The starting design is an antibody Fv modelled against the beta subunit of citrate lyase from Enterobacteriaceae.

Target: MNPRQIELLHQAYSPTRKEVEHAYEVIAAAEEAESRGLGVVSLNGKMIDGPIIDHARKVVALSASGIRD

Starting design: VH: EVQLVESGGGLIQPGGSLRLSCAASGLNLGNNILHWVRQAPGKGLEWVSVLFDPRFISYADSVKGRFTISRNNSKNTLYLQMNSLRAEDTAIYYCARQINYASDSWGQGTLVTVSS VL: DIQMTQSPSSVSASVGDRVTITCRASQGIDSYLAWYQQKPGKAPQLLIYAASSLQSGVPPRFSGSGSGTDFTLTITSLQPEDFASYYCQQSYDTESRTFGGGTKVEIK

Folding the sequences together gives this model.
């Protein structure tokens, strides 16, 4: 894969500003549940599980390399 | 559990500077989306600024170039540095935490009066 | 910025009345719309998020509806504690979170 193809793939998979915002909300909800000793994390009426929290942390990490509009 | 307490308001002359603080407890500021919202006496709510990390900061047009939002994670405190203050900046300033794309926790507010 | 036009600016009503407040966005905002209640001398309190979802602890006489550009807050049986100001706010734009102008609900 040439450098231009790598750049296009990065842009295609970069999170949007709204996706980063949502990722921060997931992390905040998980932190609040842990600090209150709750066994279940909930956001917007939905239960948030470990894979969803892990994905949110990856989205925040990806945002350091760039975002999409 | 979540508490936000604003401070630093007071009387200042036009052209002056003031720094507001919002001390948080029950949450880590570094993992949360925080807002400043103001309300002039007898008027409605006006959104001022948002921060969710140093790369994601936005301001209302009315304050761009004059106000700076920031945080100190070790003190768990959000700041609003206000420069070149004008009479129309007179308001109660609230900090607020975002969940579900809405401000679910608010401080009590701190009054800023800009008057000669 | 997305402008939020809220109406009416005030309404006089009696206990038991149905009150309807509208909010119109200058462009589509999907369901990124919140409603707040504010009593004199107090900070705002969240009532509705995501256009129609009731915040925990909010009485069921409050309901929100709409999507896109047109949104409504309804109080189905007004109580004495509901005399307050109400504000809508869009959160669609990550770079601006504009409020509507507010609606004061007053006792008739």
């Amino acid at each position: 894969m040439n450098p231009r193809q790598i750049e296009l793939l990065h842009q295609a998979y970069s999170p949007t500003r709204k996706e980063v915002e949502h990722a921060y909300e997931v992390i905040a909800a998980a932190e609040e549940a842990e600090s209150r000793g709750l066994g279940v994390v909930s956001l917007n009426g939905k239960m948030i599980d470990g894979p969803i929290i892990d994905h949110a942390r990856k989205v925040v990490a990806l945002s350091a390399s760039g975002i999409r509009d | 559990e979540v508490q936000l307490v604003e401070s630093g308001g007071g009387l200042i002359q036009p052209g002056g500077s003031l720094r507001l603080s919002c001390a948080a407890s029950g949450l880590n500021l570094g993992n949360n989306i925080l807002h400043w919202v103001r309300q002039a006496p007898g008027k409605g709510l006006e959104w001022v600024s948002v921060l969710f990390d140093p790369r994601f900061i936005s301001y209302a047009d009315s304050v761009k170039g004059r106000f700076t939002i920031s945080r100190n994670n070790s003190k768990n405190t959000l700041y609003l540095q206000m420069n070149s203050l004008r009479a129309e900046d007179t308001a109660i300033y609230y900090c607020a935490r975002q969940i579900n794309y809405a401000s679910d926790s608010w401080g009590q507010g701190t009054l800023v009066t800009v008057s000669s | 910025d997305i402008q939020m036009t809220q109406s009416p600016s005030s309404v006089s009503a009696s206990v038991g009345d149905r009150v309807t407040i509208t909010c119109r966005a200058s462009q589509g905002i999907d369901s990124y719309l919140a409603w707040y209640q504010q009593k004199p001398g107090k900070a705002p309190q969240l009532l509705i998020y995501a256009a129609s979802s009731l915040q925990s602890g909010v009485p069921p006489r409050f309901s929100g509806s709409g999507s896109g550009t047109d949104f409504t807050l309804t109080i189905t049986s007004l109580q004495p504690e509901d005399f307050a100001s109400y504000y809508c706010q869009q959160s669609y734009d990550t770079e601006s979170r504009t409020f509507g102008g507010g609606t004061k609900v007053e006792i008739k």

Numbering is sequential along each chain. The heavy-chain loops lie along a target helix running from Arg17 past Glu32, with CDR-H3 at its acidic Glu21 and Glu25, while CDR-H2 also reaches target Ser63 and Ile67. The light chain meets target Arg17, Lys18, Glu21 and Asn44. All structures and binding changes here come from calculation, not laboratory measurement. Each mutant is compared with the parent, the best design so far.

## Mutant 1: two arginines

Heavy-chain Arg55 hydrogen-bonds to target Ser63 and rests against Ala64, while heavy-chain Arg97 forms a salt bridge with target Glu32. What follows from Arg55 to Phe with Arg97 to Leu?

Prediction: The pair is expected to hurt. Phe55 keeps only the Ala64 contact, and Leu97 makes no lasting one. Lost polar bonds may be responsible, though neither substitution is isolated.

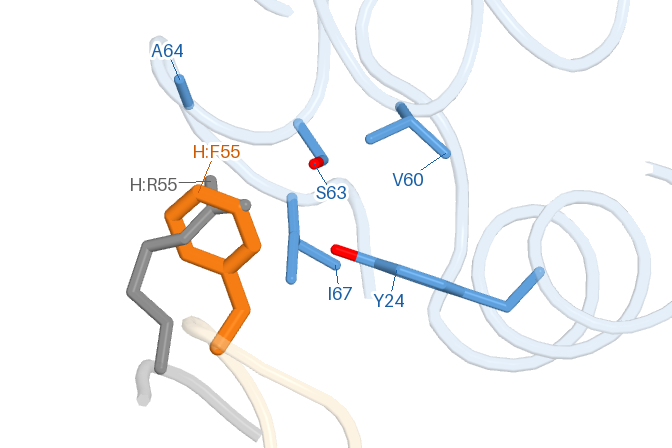
Heavy-chain Arg55 to Phe near target Ser63 and Ala64, with the old side chain gray, the new one orange and target residues blue. Throughout, dashed lines are the polar contacts of just the one model drawn; the description keeps to bonds found in a majority of the models.

## Mutant 2: CDR-H1

Heavy-chain Asn28 only grazes target Glu31. What does Asn28 to Lys do?

Prediction: Predicted binding is unchanged. Despite their opposite charges, the lysine and glutamate form no stable pair.

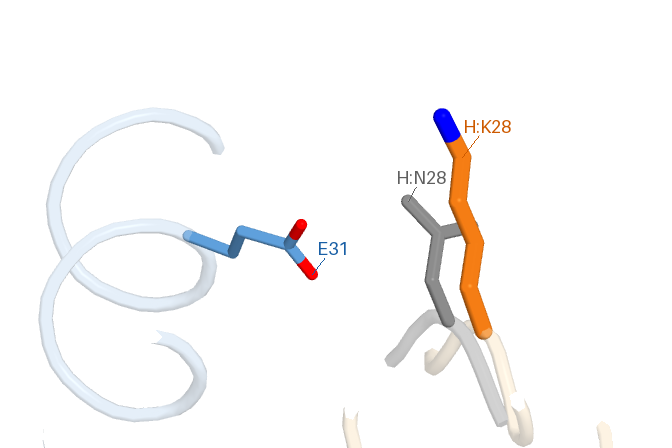
Heavy-chain Asn28 to Lys with target Glu31.

## Mutant 3: a charge and a hydroxyl

Heavy-chain Asp53 lies against target Tyr24 and hydrogen-bonds to it; light-chain Tyr32 leans on target Lys18. How does Asp53 to Arg with Tyr32 to Phe fare?

Prediction: The calculation disfavors it. Arg53 keeps both Tyr24 interactions, but Phe32 hardly reaches Lys18, and heavy-chain Arg55 loses a bond to target Ser63. A second long, positive side chain may disturb CDR-H2, though the light-chain substitution could also contribute.

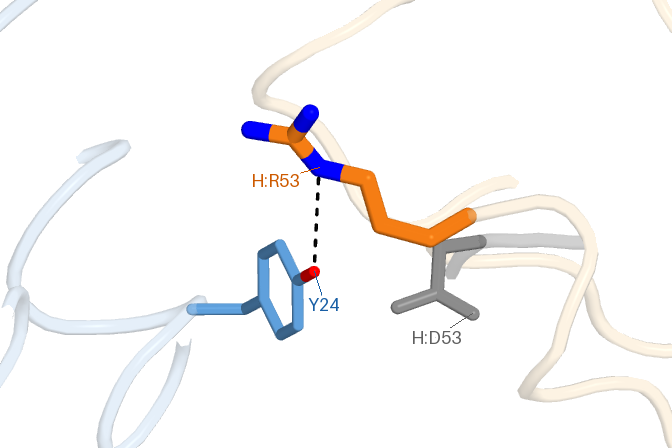
Heavy-chain Asp53 to Arg with target Tyr24.

## Mutant 4: two asparagines

Heavy-chain Asn32 brushes target Ala28 and Glu31. Heavy-chain Asn100 bonds to target Asn44 and, through its own backbone, to Glu25. What comes of Asn32 to Tyr with Asn100 to Arg?

Prediction: Predicted affinity holds level. The antibody shifts, Tyr32 hydrogen-bonds to Glu31, and Arg100 pairs with target Glu32. Losing Asn44 and approaching the positive target Arg36 may offset those gains.

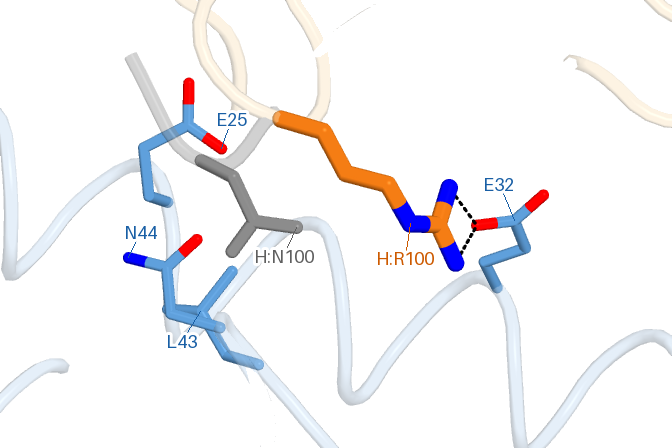
Heavy-chain Asn100 to Arg with target Glu25, Glu32 and Asn44.

## Mutant 5: an acid and a leucine

Heavy-chain Asn100 contacts target Glu25 and Asn44, and light-chain Tyr32 contacts target Lys18. Do Asn100 to Glu and Tyr32 to Leu alter binding?

Prediction: The calculation shows no clear preference. Leu32 still meets Lys18. Glu100 brings negative charge close to Glu25, and heavy-chain Arg97 loses its salt bridge, yet the backbone bond to Glu25 survives. That bond needs no particular side chain, which may explain the tolerance at position 100.

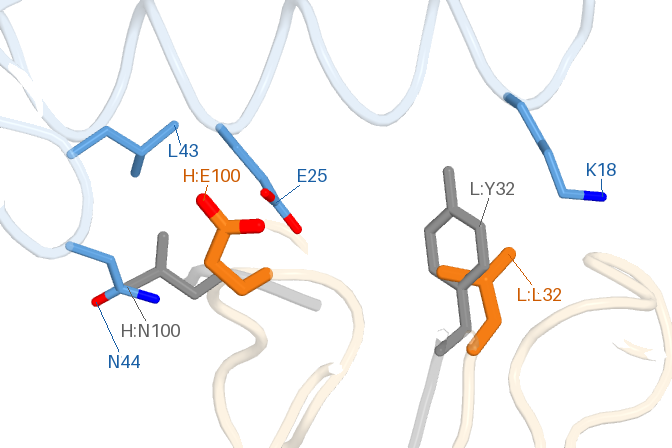
Heavy-chain Asn100 to Glu and light-chain Tyr32 to Leu with target Lys18, Glu25 and Asn44.

## Mutant 6: two tyrosines

Heavy-chain Tyr101 nestles against target Glu21, His22 and Glu25, while light-chain framework Tyr49 touches target Asn44. What about Tyr101 to Phe with Tyr49 to Trp?

Prediction: Predicted binding stays about the same. Phe101 covers target Lys18, Glu21 and His22, and Trp49 retains Asn44. Both remain aromatic, and neither hydroxyl appears essential.

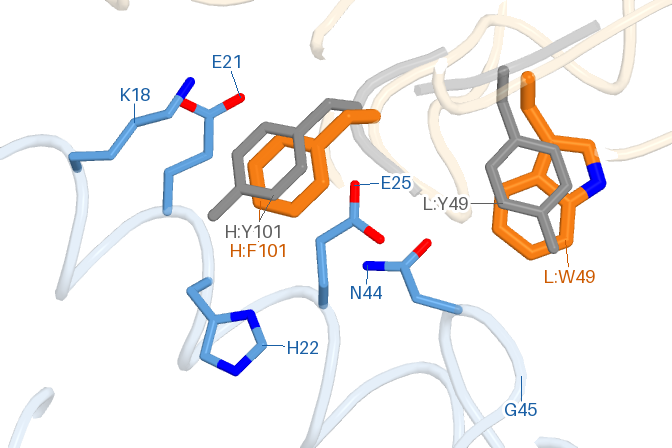
Heavy-chain Tyr101 to Phe and light-chain Tyr49 to Trp with target Lys18, Glu21, His22 and Asn44.

## Mutant 7: position 55

Heavy-chain Arg55 contacts target Ser63 and Ala64. What is the effect of Arg55 to Ile alone?

Prediction: It is expected neither to help nor to hurt. Ile55 has no persistent target contact, so the arginine's bonds seem dispensable. Mutant 1's setback may therefore stem from Leu97 or the bulk of Phe55.

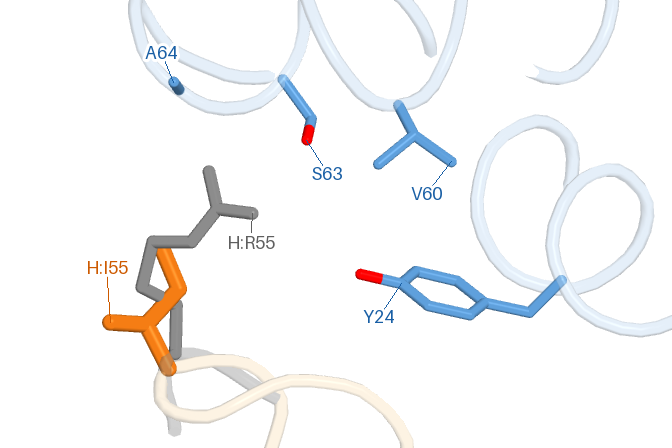
Heavy-chain Arg55 to Ile near target Ser63 and Ala64.

## Mutant 8: exchanging rings

Heavy-chain Asn28 skims target Glu31, and heavy-chain Phe52 presses on target Glu21 and Tyr24. How do Asn28 to Tyr and Phe52 to Met compare?

Prediction: Predicted affinity rises, and this becomes the parent. Tyr28 makes no steady contact, Met52 keeps Glu21, and light-chain Thr94 gains a backbone bond to target Arg17. Flexible methionine may let the loops settle differently, but neither substitution can be credited alone.

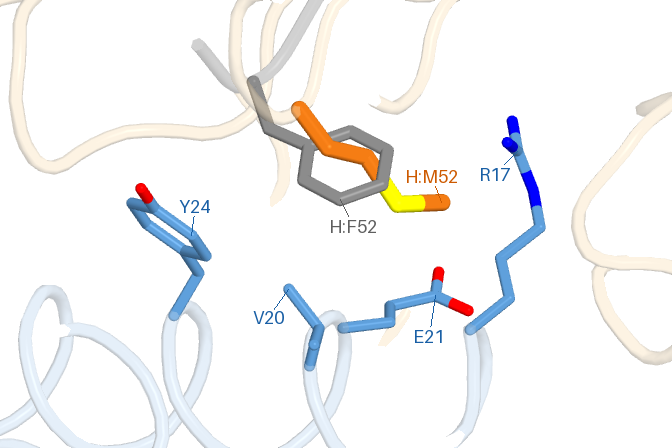
Heavy-chain Phe52 to Met with target Glu21 and Tyr24.

## Mutant 9: two small residues

Heavy-chain Gly30 scarcely meets target Tyr24. Light-chain Thr94 hydrogen-bonds to target Arg17 and lies against it and Lys18. What happens with Gly30 to Arg and Thr94 to Ser?

Prediction: Predicted binding is reduced. Arg30 finds no partner. Ser94 bonds to target Glu21 but loses the Arg17 bonds and the Lys18 contact. Threonine's methyl may steady this fit, or the heavy-chain loop may need glycine's flexibility.

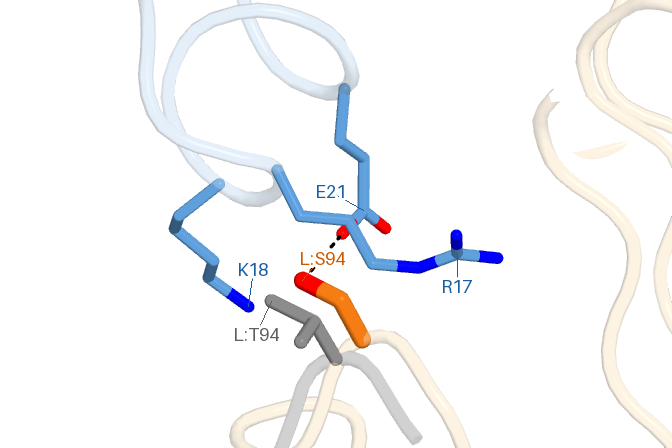
Light-chain Thr94 to Ser with target Arg17, Lys18 and Glu21.

## Mutant 10: moving a branch

Heavy-chain Ile99, in CDR-H3, sits against target Ala28 and Glu32. Does Ile99 to Leu matter?

Prediction: It is predicted to improve binding and is carried forward. Leu99 keeps both contacts and adds target Ala29. Branching farther from the backbone probably suits the shallow, nonpolar patch formed by the two alanines.

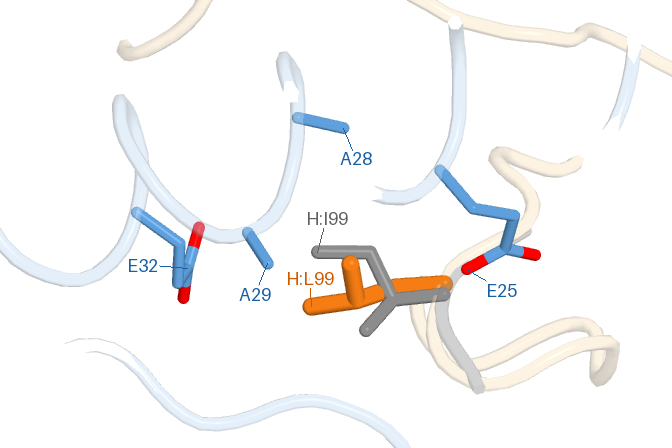
Heavy-chain Ile99 to Leu with target Ala28, Ala29 and Glu32.

## Mutant 11: two amides

Heavy-chain Phe56 rests on target Arg17 and Val20, and heavy-chain Leu99 on target Ala28, Ala29 and Glu32. What results from Phe56 to Gln with Leu99 to Asn?

Prediction: Predicted affinity falls, so the parent stays. Gln56 moves to target Ile67, while Asn99 leaves the alanines and only brushes target Glu25 and Leu43. Polar amides are probably poor cover for these nonpolar surfaces.

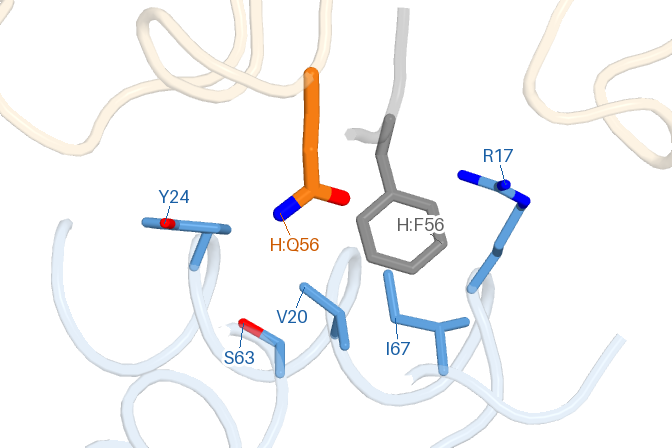
Heavy-chain Phe56 to Gln with target Arg17, Val20 and Ile67.

## Mutant 12: two light contacts

Heavy-chain Asn32 grazes target Tyr24, Ala28 and Glu31, and heavy-chain Pro54 grazes target Ile67. Where do Asn32 to His and Pro54 to Ala lead?

Prediction: Predicted binding is essentially unaffected. His32 meets Ala28 and bonds to Glu31, while Ala54 stays peripheral. Losses elsewhere, including heavy-chain Asn31's packing against Glu31, may cancel the gain.

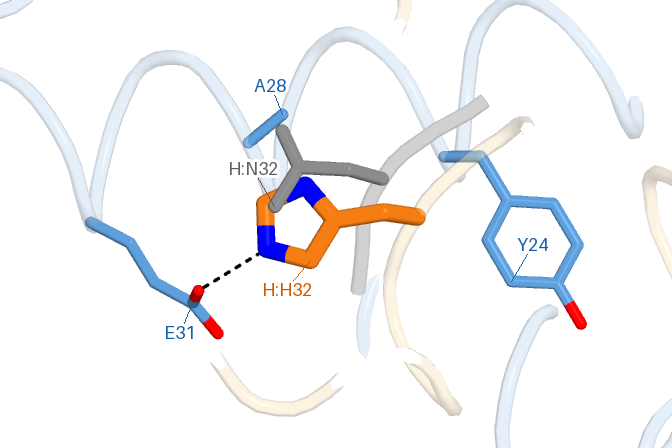
Heavy-chain Asn32 to His with target Tyr24, Ala28 and Glu31.

## Mutant 13: two hydrogen-bonding positions

Heavy-chain Asp53 bonds to target Tyr24, and heavy-chain Gln98 to target Glu21 and Glu25. What do Asp53 to Asn and Gln98 to Ser bring?

Prediction: The pair is favored by the calculation and joins the parent. Asn53 links Tyr24 with target Ser63, Ser98 keeps the Glu25 bond, and heavy-chain Tyr101 reaches target Leu43. An amide can donate as well as accept hydrogen bonds, and serine may free some room, but their shares cannot be separated.

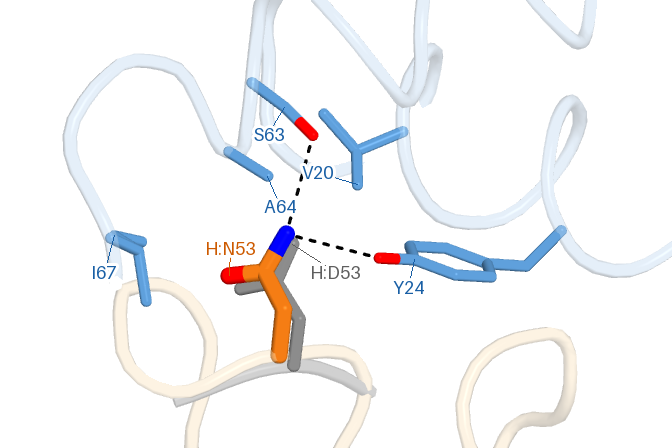
Heavy-chain Asp53 to Asn with target Tyr24 and Ser63.

## Mutant 14: position 101

Heavy-chain Tyr101 now packs against target Glu21, Glu25 and Leu43 and hydrogen-bonds to His22. How does Tyr101 to Ser perform?

Prediction: It is predicted to impair binding severely. Ser101 retains only the backbone bond to Glu25. Since phenylalanine is tolerated in mutant 6, the missing ring is the likely cause.

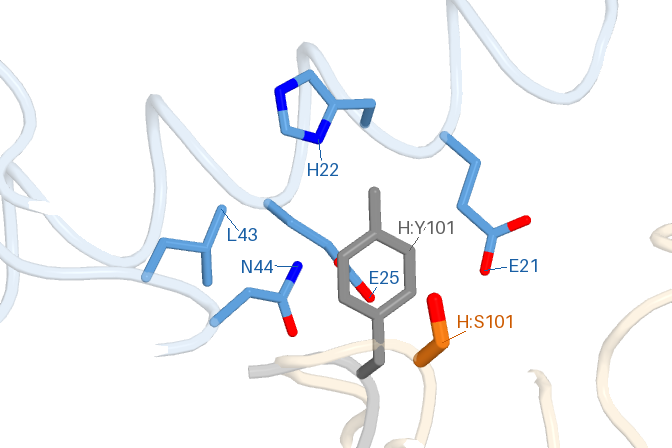
Heavy-chain Tyr101 to Ser with target Glu21, His22, Glu25 and Leu43.

## Mutant 15: two aromatic positions

Heavy-chain Phe56 contacts target Arg17, Val20 and Ser63, and light-chain Tyr49 contacts target Asn44. What follows from Phe56 to Gly with Tyr49 to Gln?

Prediction: Predicted affinity is about level. Both new residues barely reach the target, but heavy-chain Met52 takes over Arg17 and Val20, perhaps compensating. This tolerance suggests that Asn99 may be the costlier substitution in mutant 11.

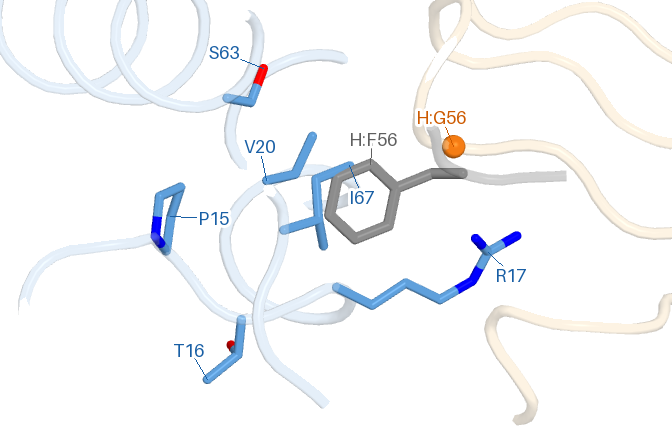
Heavy-chain Phe56 to Gly with target Arg17, Val20 and Ile67.

## What the predictions favor

The best design is mutant 13, carrying heavy-chain Asn28 to Tyr, Phe52 to Met, Asp53 to Asn, Gln98 to Ser and Ile99 to Leu. Its interface is modelled with confidence, and its predicted binding is far better than the starting design's.

Final design: VH: EVQLVESGGGLIQPGGSLRLSCAASGLYLGNNILHWVRQAPGKGLEWVSVLMNPRFISYADSVKGRFTISRNNSKNTLYLQMNSLRAEDTAIYYCARSLNYASDSWGQGTLVTVSS VL: DIQMTQSPSSVSASVGDRVTITCRASQGIDSYLAWYQQKPGKAPQLLIYAASSLQSGVPPRFSGSGSGTDFTLTITSLQPEDFASYYCQQSYDTESRTFGGGTKVEIK

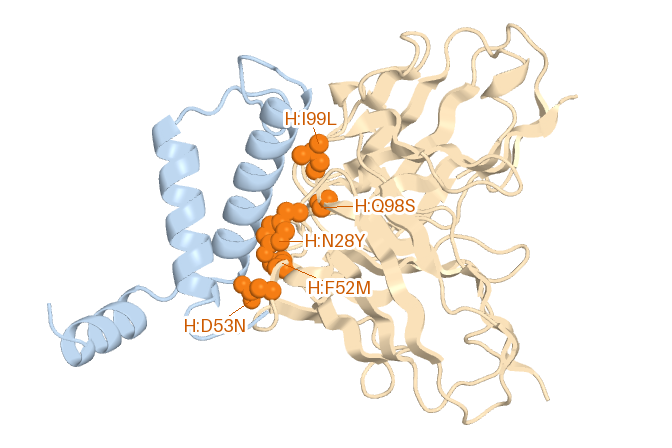
The final complex, with the target pale blue, the antibody pale orange and side chains differing from the start as orange spheres.

The predictions most clearly favor an aromatic ring at heavy-chain 101, against target Glu21 and His22, and leucine at heavy-chain 99, over target Ala28 and Ala29. Between them, heavy-chain 100 tolerates varied side chains while its backbone bonds to target Glu25.

Evidence from paired substitutions is less certain. It favors flexible methionine at heavy-chain 52 and small, neutral hydrogen-bonding residues at heavy-chain 53 and 98, facing target Tyr24 and Glu25 respectively. It also supports keeping light-chain Thr94 against target Arg17 and heavy-chain Arg97 near target Glu32.

Above all, the calculations argue against shrinking heavy-chain 101 to serine, and more tentatively against polarity at heavy-chain 99 or arginine at heavy-chain 30 or 53. Extra bonds to target Glu31 bring no evident predicted gain; close nonpolar fit along the helix appears to matter more.